The starting design is a nanobody that lies with its CDR3 along the C-terminal strand of its target, a DUF5615 domain-containing protein from Acidobacteriota. All structures and binding outcomes here come from computation, not measurement.

Target sequence: MRLLLDECVPKRLKQELLGHETKTVQDMGWAGITNGALLRLADGQFDALLTVDQGIEYQQNLSGLRIGVVVMRAPSNDVDDLRPLLPDVEQALAQVRPGEIAHV

Starting nanobody: QVQLVESGGGLVQAGDSLRLACAASGIDASRYWMGWFRQAPGKEREYIARISRNGRSTYYADSVKGRYTISRDNAKNTAYLQMNSLKPEDTANYYCAAQRIVISGLSEENVDYWGQGTQVTVSS

Backbone model:
Amino acid sequence: MRLLLDECVPKRLKQELLGHETKTVQDMGWAGITNGALLRLADGQFDALLTVDQGIEYQQNLSGLRIGVVVMRAPSNDVDDLRPLLPDVEQALAQVRPGEIAHV
Amino acid sequence: QVQLVESGGGLVQAGDSLRLACAASGIDASRYWMGWFRQAPGKEREYIARISRNGRSTYYADSVKGRYTISRDNAKNTAYLQMNSLKPEDTANYYCAAQRIVISGLSEENVDYWGQGTQVTVSS
């Protein structure tokens, strides 16, 4: 699927998500924009956003969007803390529907 | 072999309290969101409460909000549901559930493990 990695997600995780067409917010030139603007830009171009921002559920109304969101809940944003969640991320990507938020 | 074993159910009077426990074995419960569902006779199963892995985030259905409290003790591999001010409408079979993934929208689709259930009966 077309997967977007949010700004705070370590770029090194791209190499561990090889079953997807994975881009970062930095690759797209979208660094520093708000979650609302990011979701609007990504909708239609990406199938899912992968993020560490646990507040996105409370900040954004996703109804009507085609993009799904997967939130990683790890002790830190360090790649070694995020890597163990990747099997659950893959399951969430397979199950999340348009406009839904999954937490892993 | 993974098991979730509920306990603490029984027959009580309206206005009473009960505390349900869900003891997990075969998994490390601290890696799971823990939840409680209930099913009254002739009704669909209702998702009533869930608690995040570290215990800091909770959710409650409107039907139980303010009366029920979900908690967990990861050292004991156990989740709890404190039920206060019980009403006859709370009569149901109560199920513990464990989920590695929680999706917005209240759904059973992502439950990895279910308990066998414990009956709570509230008489008037």
């Amino acid at each position: 699927m077309r997967l977007l990695l949010d700004e705070c997600v370590p770029k090194r995780l791209k190499q561990e998500l090889l079953g997807h067409e994975t881009k970062t917010v930095q690759d797209m030139g979208w660094a520093g924009i708000t979650n609302g603007a990011l979701l609007r830009l990504a909708d239609g171009q990406f199938d899912a956003l992968l993020t560490v921002d646990q507040g996105i559920e409370y900040q954004q109304n996703l109804s009507g969007l085609r993009i799904g969101v997967v939130v990683m809940r790890a002790p830190s944003n360090d790649v070694d803390d995020l890597r163990p969640l990747l099997p659950d991320v893959e399951q969430a990507l397979a199950q999340v529907r348009p406009g839904e938020i999954a937490h892993v | 072999q993974v098991q979730l074993v509920e306990s603490g159910g029984g027959l009580v009077q309206a206005g009473d309290s009960l505390r349900l426990a869900c003891a997990a074995s075969g998994i490390d419960a601290s890696r799971y969101w823990m939840g409680w569902f209930r099913q009254a006779p002739g009704k669909e199963r209702e998702y009533i409460a869930r608690i995040s892995r570290n215990g800091r985030s909770t959710y409650y259905a409107d039907s139980v909000k303010g009366r029920y409290t979900i908690s967990r003790d990861n050292a004991k591999n156990t989740a709890y549901l404190q039920m206060n001010s019980l009403k006859p409408e709370d009569t149901a079979n109560y199920y513990c559930a464990a989920q590695r993934i929680v999706i917005s929208g209240l759904s059973e689709e992502n439950v990895d493990y279910w308990g066998q259930g414990t009956q709570v009966t509230v008489s008037s």

Numbering runs sequentially along each chain and follows no antibody scheme. Binder V102 and S104 pair backbone to backbone with target H103 and I101. Binder I101 rests on target V104 and the helix bearing D88, Q91 and A92, while binder I103 covers target Q95, E100 and A102. Binder R100 forms a salt bridge with target D88, and binder N110 hydrogen-bonds to target Q95. From CDR1, W33 leans on target R73 and H103, and from CDR2, R53 bonds to the target backbone at R73 and V104. Each round mutates the best binder so far, the template.

Round 1 makes L106→R in CDR3, and predicted binding is higher. The leucine has no lasting partner, whereas the arginine forms a salt bridge with target E100, bonds to the backbone of target Q95 and lies against target R97. These gains apparently outweigh the closeness of two positive charges. R106 joins the template.

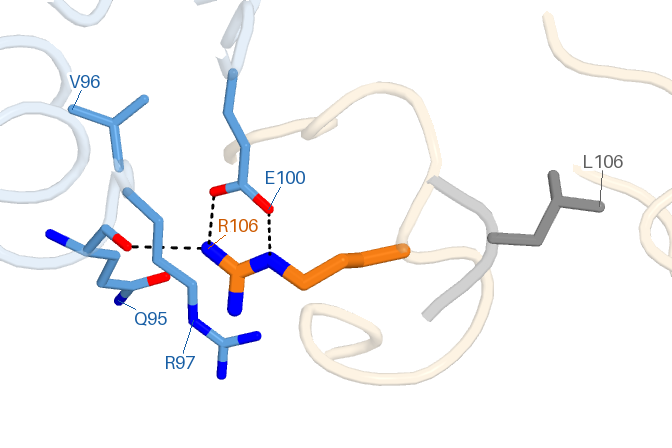
L106→R beside target Q95, R97 and E100, with the old side chain gray, the new one orange and target residues blue. Throughout, dashed lines are the polar contacts of just the one model drawn; only those that persist from model to model count as bonds in the text.

Round 2 combines W33→E and R106→Y, and the computed verdict is much worse binding. The variant cannot be placed reliably on the target, so its contacts are unknown. Losing either the tryptophan's packing or the arginine's salt bridge could be costly, and both mutations are dropped.

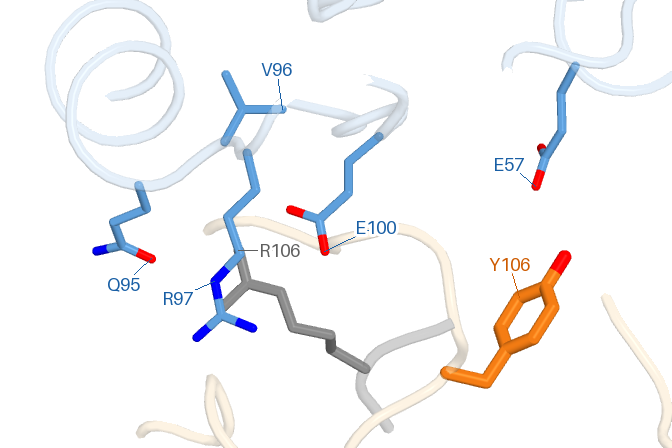
R106→Y, overlaid on the earlier design's pose, with target E57, Q95, R97 and E100.

With D28→T in round 3, predicted affinity comes out even with the template. Neither residue at this CDR1 position holds a contact with the target, and D28 stays.

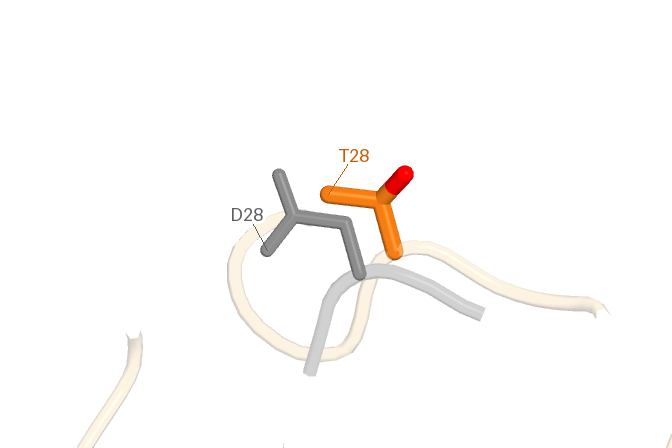
D28→T, with no target residue near enough to draw.

For N54→D and S104→E in round 4, modelled binding is higher. In CDR2, D54 only grazes target R73. In CDR3, E104 keeps the backbone pairing, packs against target I101 and H103, and hydrogen-bonds to that histidine, though it trades the serine's bond to target E57 for a like-charge encounter. Both mutations are kept, and this round cannot divide the credit.

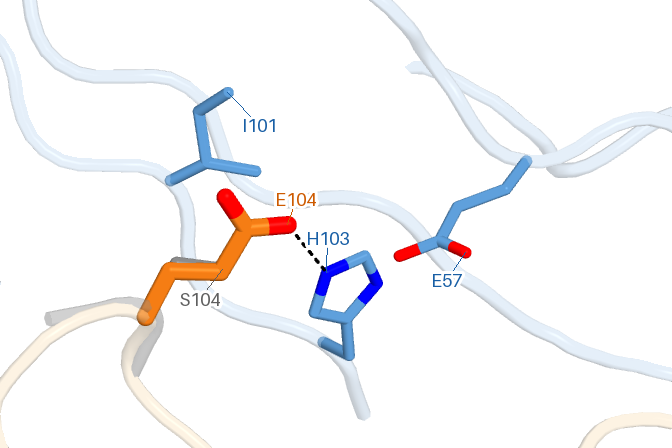
S104→E among target E57, I101 and H103.

Round 5 brings R56→G in CDR2, and the predicted verdict is improved binding. The arginine has no stable contact and the glycine scarcely meets target R73. Around them, however, binder S52 gains a hydrogen bond to R73 and binder D54 a salt bridge, while binder W33 slips off it. Removing a bulky positive side chain plausibly lets the loop settle around the target's arginine. G56 is carried forward.

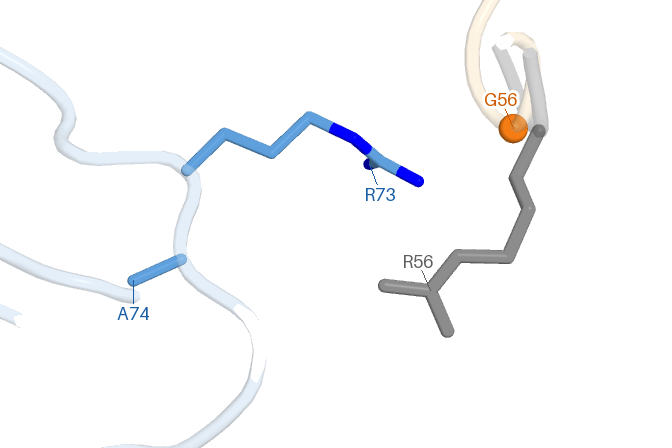
R56→G near target R73 and A74.

The V102→Q variant of round 6 comes out far behind the template in computed affinity. Its backbone bond to target H103 survives, but binder S52 loses its bond to target R73, and binder I101 and R106 lose packing on target D88 and E100, respectively. Valine's β-branched shape favors an extended strand, so glutamine may brace CDR3 less well. V102 stays.

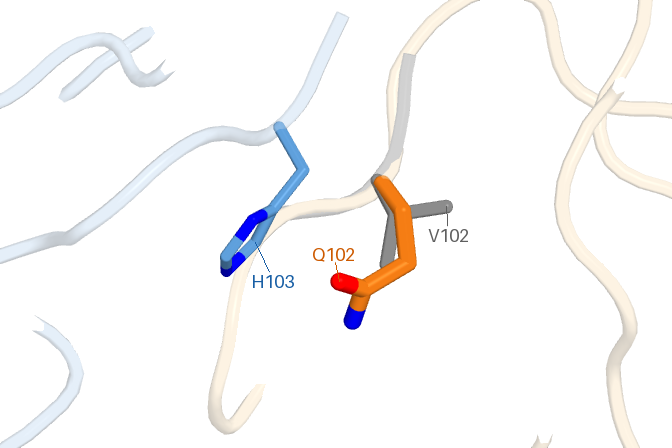
V102→Q opposite target H103.

For R50→H and D54→P in round 7, predicted binding holds steady. CDR2 gives up its salt bridges from R50 to target E57 and from D54 to target R73, along with the bond from S52. Binder W33 and Y59 take up contact with R73, which may compensate. The template is unchanged.

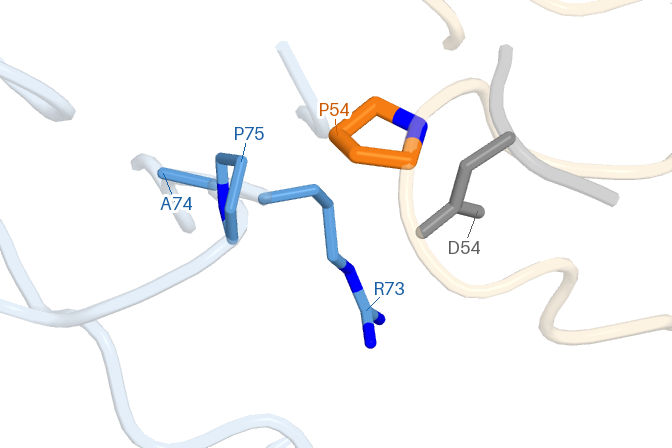
D54→P beside target R73, A74 and P75.

Round 8 pairs I101→Y with S107→P in CDR3, and the modelled verdict is an improvement. The tyrosine packs against target Q91, A92 and V104 as the isoleucine does, but not D88. Position 107 has no regular partner before or after, and binder N110 loses its bond to target Q95. The ring may fit better between helix and strand, or the proline may stiffen the loop. Both enter the template.

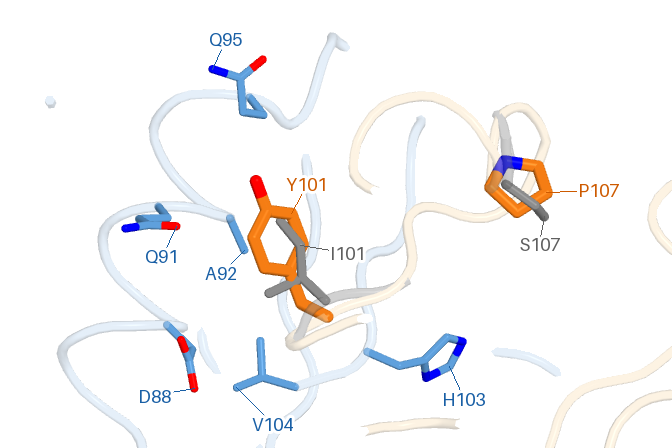
I101→Y and S107→P, with target D88, Q91, A92 and V104.

In round 9, E109→R comes out even in predicted affinity. This CDR3 position exchanges a salt bridge with target R97 for a glancing contact with target Q95, which suggests that the bridge contributes little. E109 remains.

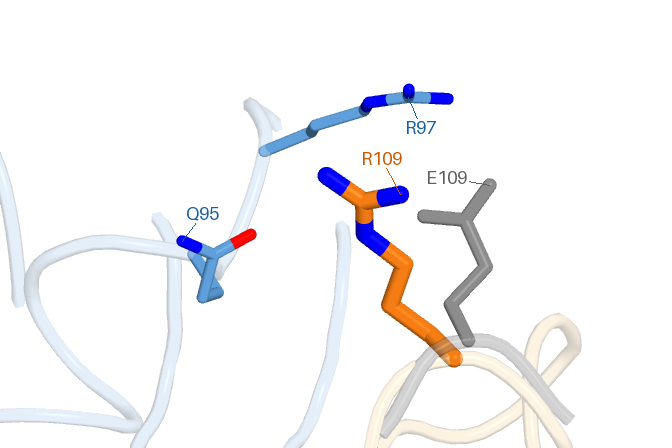
E109→R near target Q95 and R97.

For N110→T in round 10, computed binding is higher. The template's asparagine no longer has a steady hold on the target and the threonine gains none, so the contacts do not explain the result. T110 is adopted in CDR3.

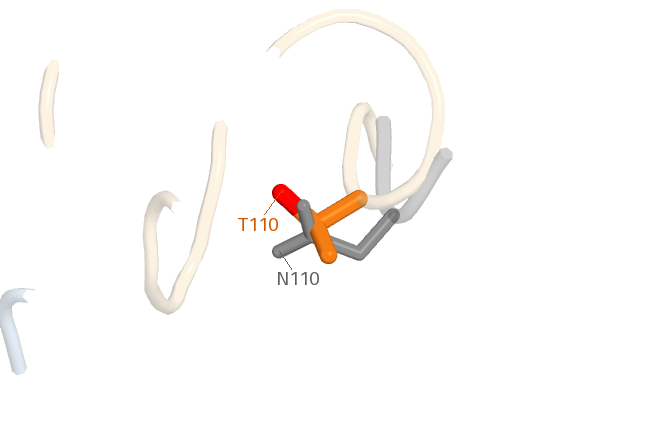
N110→T, with no target residue within drawing range.

Round 11 tries T58→N in CDR2, and the predicted verdict is no real change. Both small polar side chains merely brush target Y58, and the template keeps its threonine.

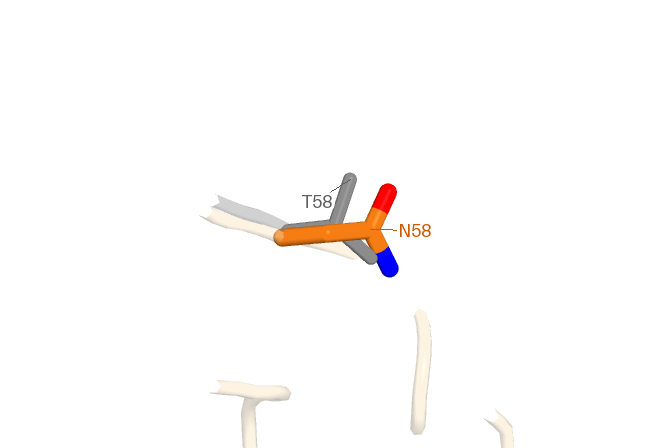
T58→N, with no target residue close enough to appear.

The Y101→F variant of round 12 comes out level with the template in modelled affinity. Phenylalanine covers the same target residues, Q91, A92 and V104, and adds Q95. The hydroxyl therefore looks dispensable, although Y101 stays.

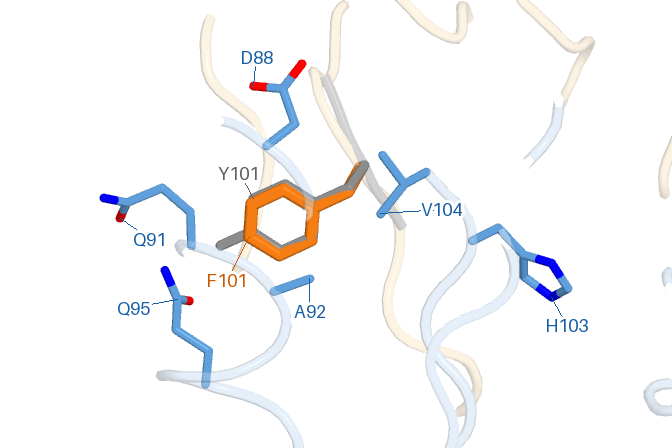
Y101→F against target Q91, A92, Q95 and V104.

For Y101→I with R106→I in round 13, predicted binding is lower. Binder I101 recovers packing on target D88, but I106 hardly reaches target R97 and E100, and its side chain can supply neither the salt bridge nor the bond to the target backbone. That fits round 1, though losing the ring at 101 may also count. Neither mutation is kept.

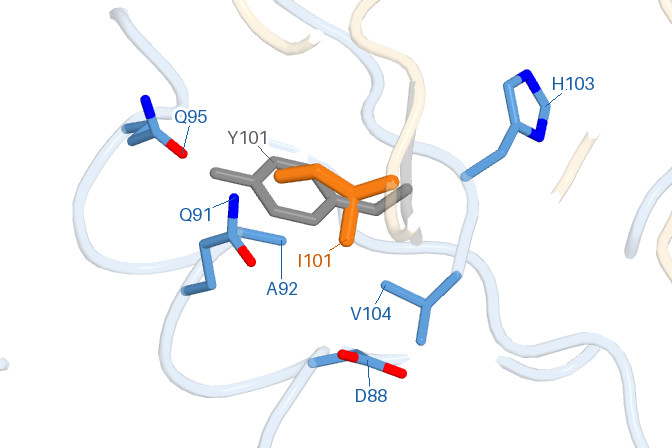
Y101→I beside target D88, Q91, A92 and V104.

Round 14 makes I103→N, and the computed verdict is weaker binding. Packing against target Q95 and E100 gives way to a hydrogen bond with E100. Binder R53 also loses its bond to target V104, and binder E109 its bridge to target R97. Although the neighbors are polar, their carbon stems seem better served by a nonpolar side chain, and I103 is retained.

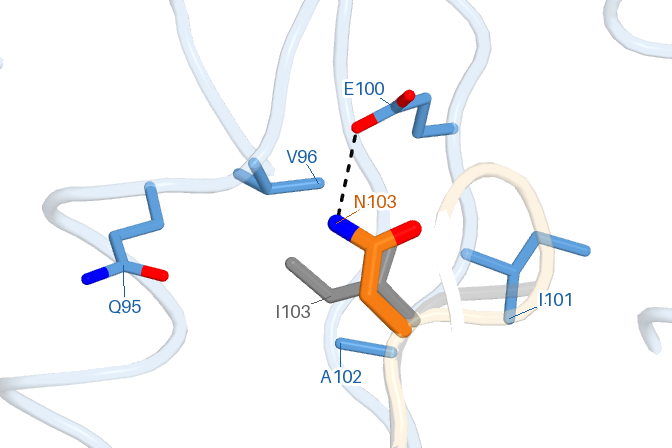
I103→N among target Q95, V96, E100 and A102.

In round 15, the reversion E104→S comes out even in predicted affinity. Serine gives up the glutamate's packing but keeps the backbone pairing and hydrogen-bonds to target E57 and H103 without charge repulsion. E104 stays, though it appears unnecessary in this template.

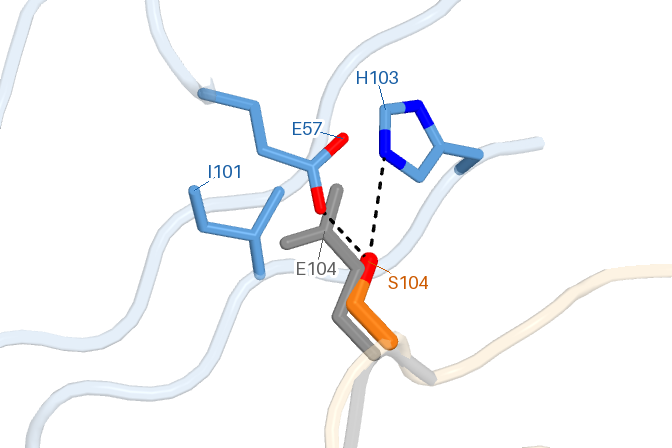
E104→S with target E57, I101 and H103.

For W33→Y and E104→D in round 16, modelled binding is steady. Binder Y33 still lies on target H103 and V104, though it misses R73. The shorter D104 packs less widely but preserves the bonds to target I101 and H103. Similar chemistry seems to suffice, and the template stands.

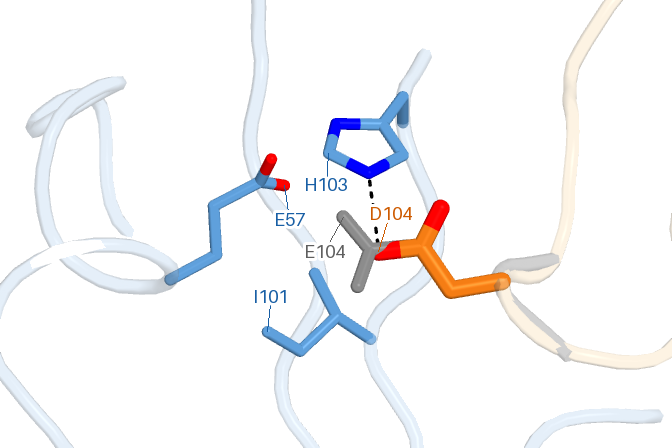
E104→D near target E57, I101 and H103.

Round 17 tries V102→I, and the verdict is essentially unchanged predicted binding. The backbone bond to target H103 persists, as it does with glutamine, so that bond cannot account for the difference between the two variants. Isoleucine shares valine's nonpolar, β-branched character, which is probably what matters. V102 remains.

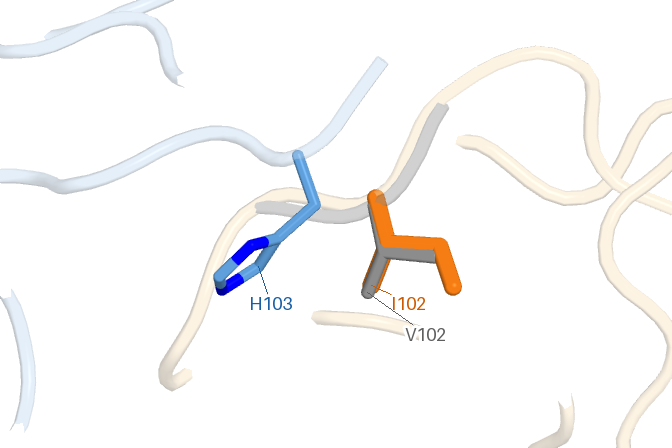
V102→I opposite target H103.

With R53→G and Y101→S in round 18, computed affinity falls behind the template. Glycine cannot make the arginine's bonds to the target backbone at R73 and V104, and serine leaves the target helix, touching only V104. Binder W33 loses packing too. Either truncation could be responsible, and both are discarded.

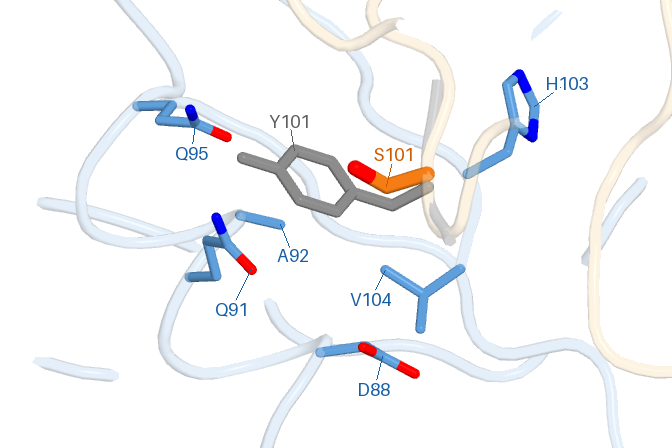
Y101→S beside target Q91, A92 and V104.

For S52→T and R106→N in round 19, predicted binding is far lower. Binder T52 loses the serine's hydrogen bond to target R73, and the salt bridge from binder D54 and packing from S57 go with it. Binder N106 only skims target E100. Weakening separate patches at once may explain the size of the drop, and the template is left alone.

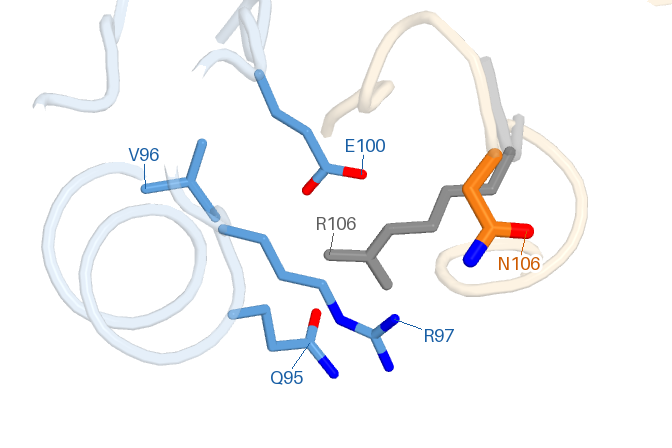
R106→N near target Q95, R97 and E100.

The best design overall is the template from round 10, carrying N54→D, R56→G, I101→Y, S104→E, L106→R, S107→P and N110→T. It is predicted to bind far better than the start, with a confidently modelled interface.

Final nanobody: QVQLVESGGGLVQAGDSLRLACAASGIDASRYWMGWFRQAPGKEREYIARISRDGGSTYYADSVKGRYTISRDNAKNTAYLQMNSLKPEDTANYYCAAQRYVIEGRPEETVDYWGQGTQVTVSS

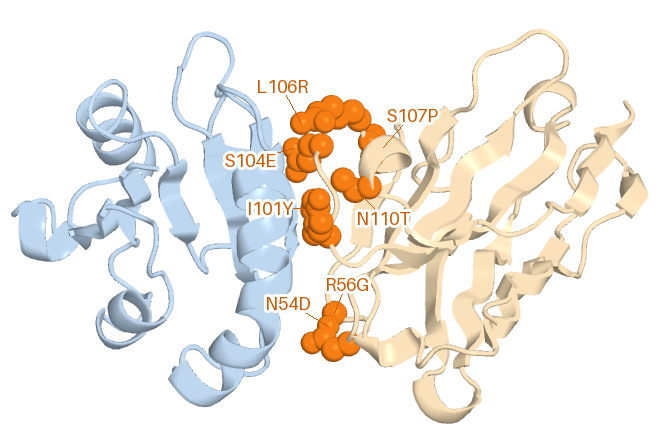
The whole final complex, with the target pale blue, the binder pale orange and side chains that differ from the start as orange spheres.

The predictions favor a binder whose CDR3 pairs with the target's terminal strand through the backbone at 102 and 104. Along that stretch they favor valine or isoleucine at 102, nonpolar isoleucine at 103, and a partner for target H103 at 104, where glutamate, serine and aspartate all appear to serve. Tyrosine and phenylalanine do about equally well at binder 101, against the target helix. Arginine at binder 106, reaching target E100, is the best-supported charged contact.

Around target R73, the modelled preference is for a CDR2 with glycine at 56 and polar partners at 52, 53 and 54, although the salt bridge from 54 looks replaceable. An aromatic residue at binder 33 covers target H103, and threonine at binder 110 helps for reasons the contacts leave open. The predictions argue against polar amides at binder 102 or 103 and, less cleanly because the mutations come in pairs, against replacing R106, putting an acid at 33, altering S52 or truncating R53 and Y101.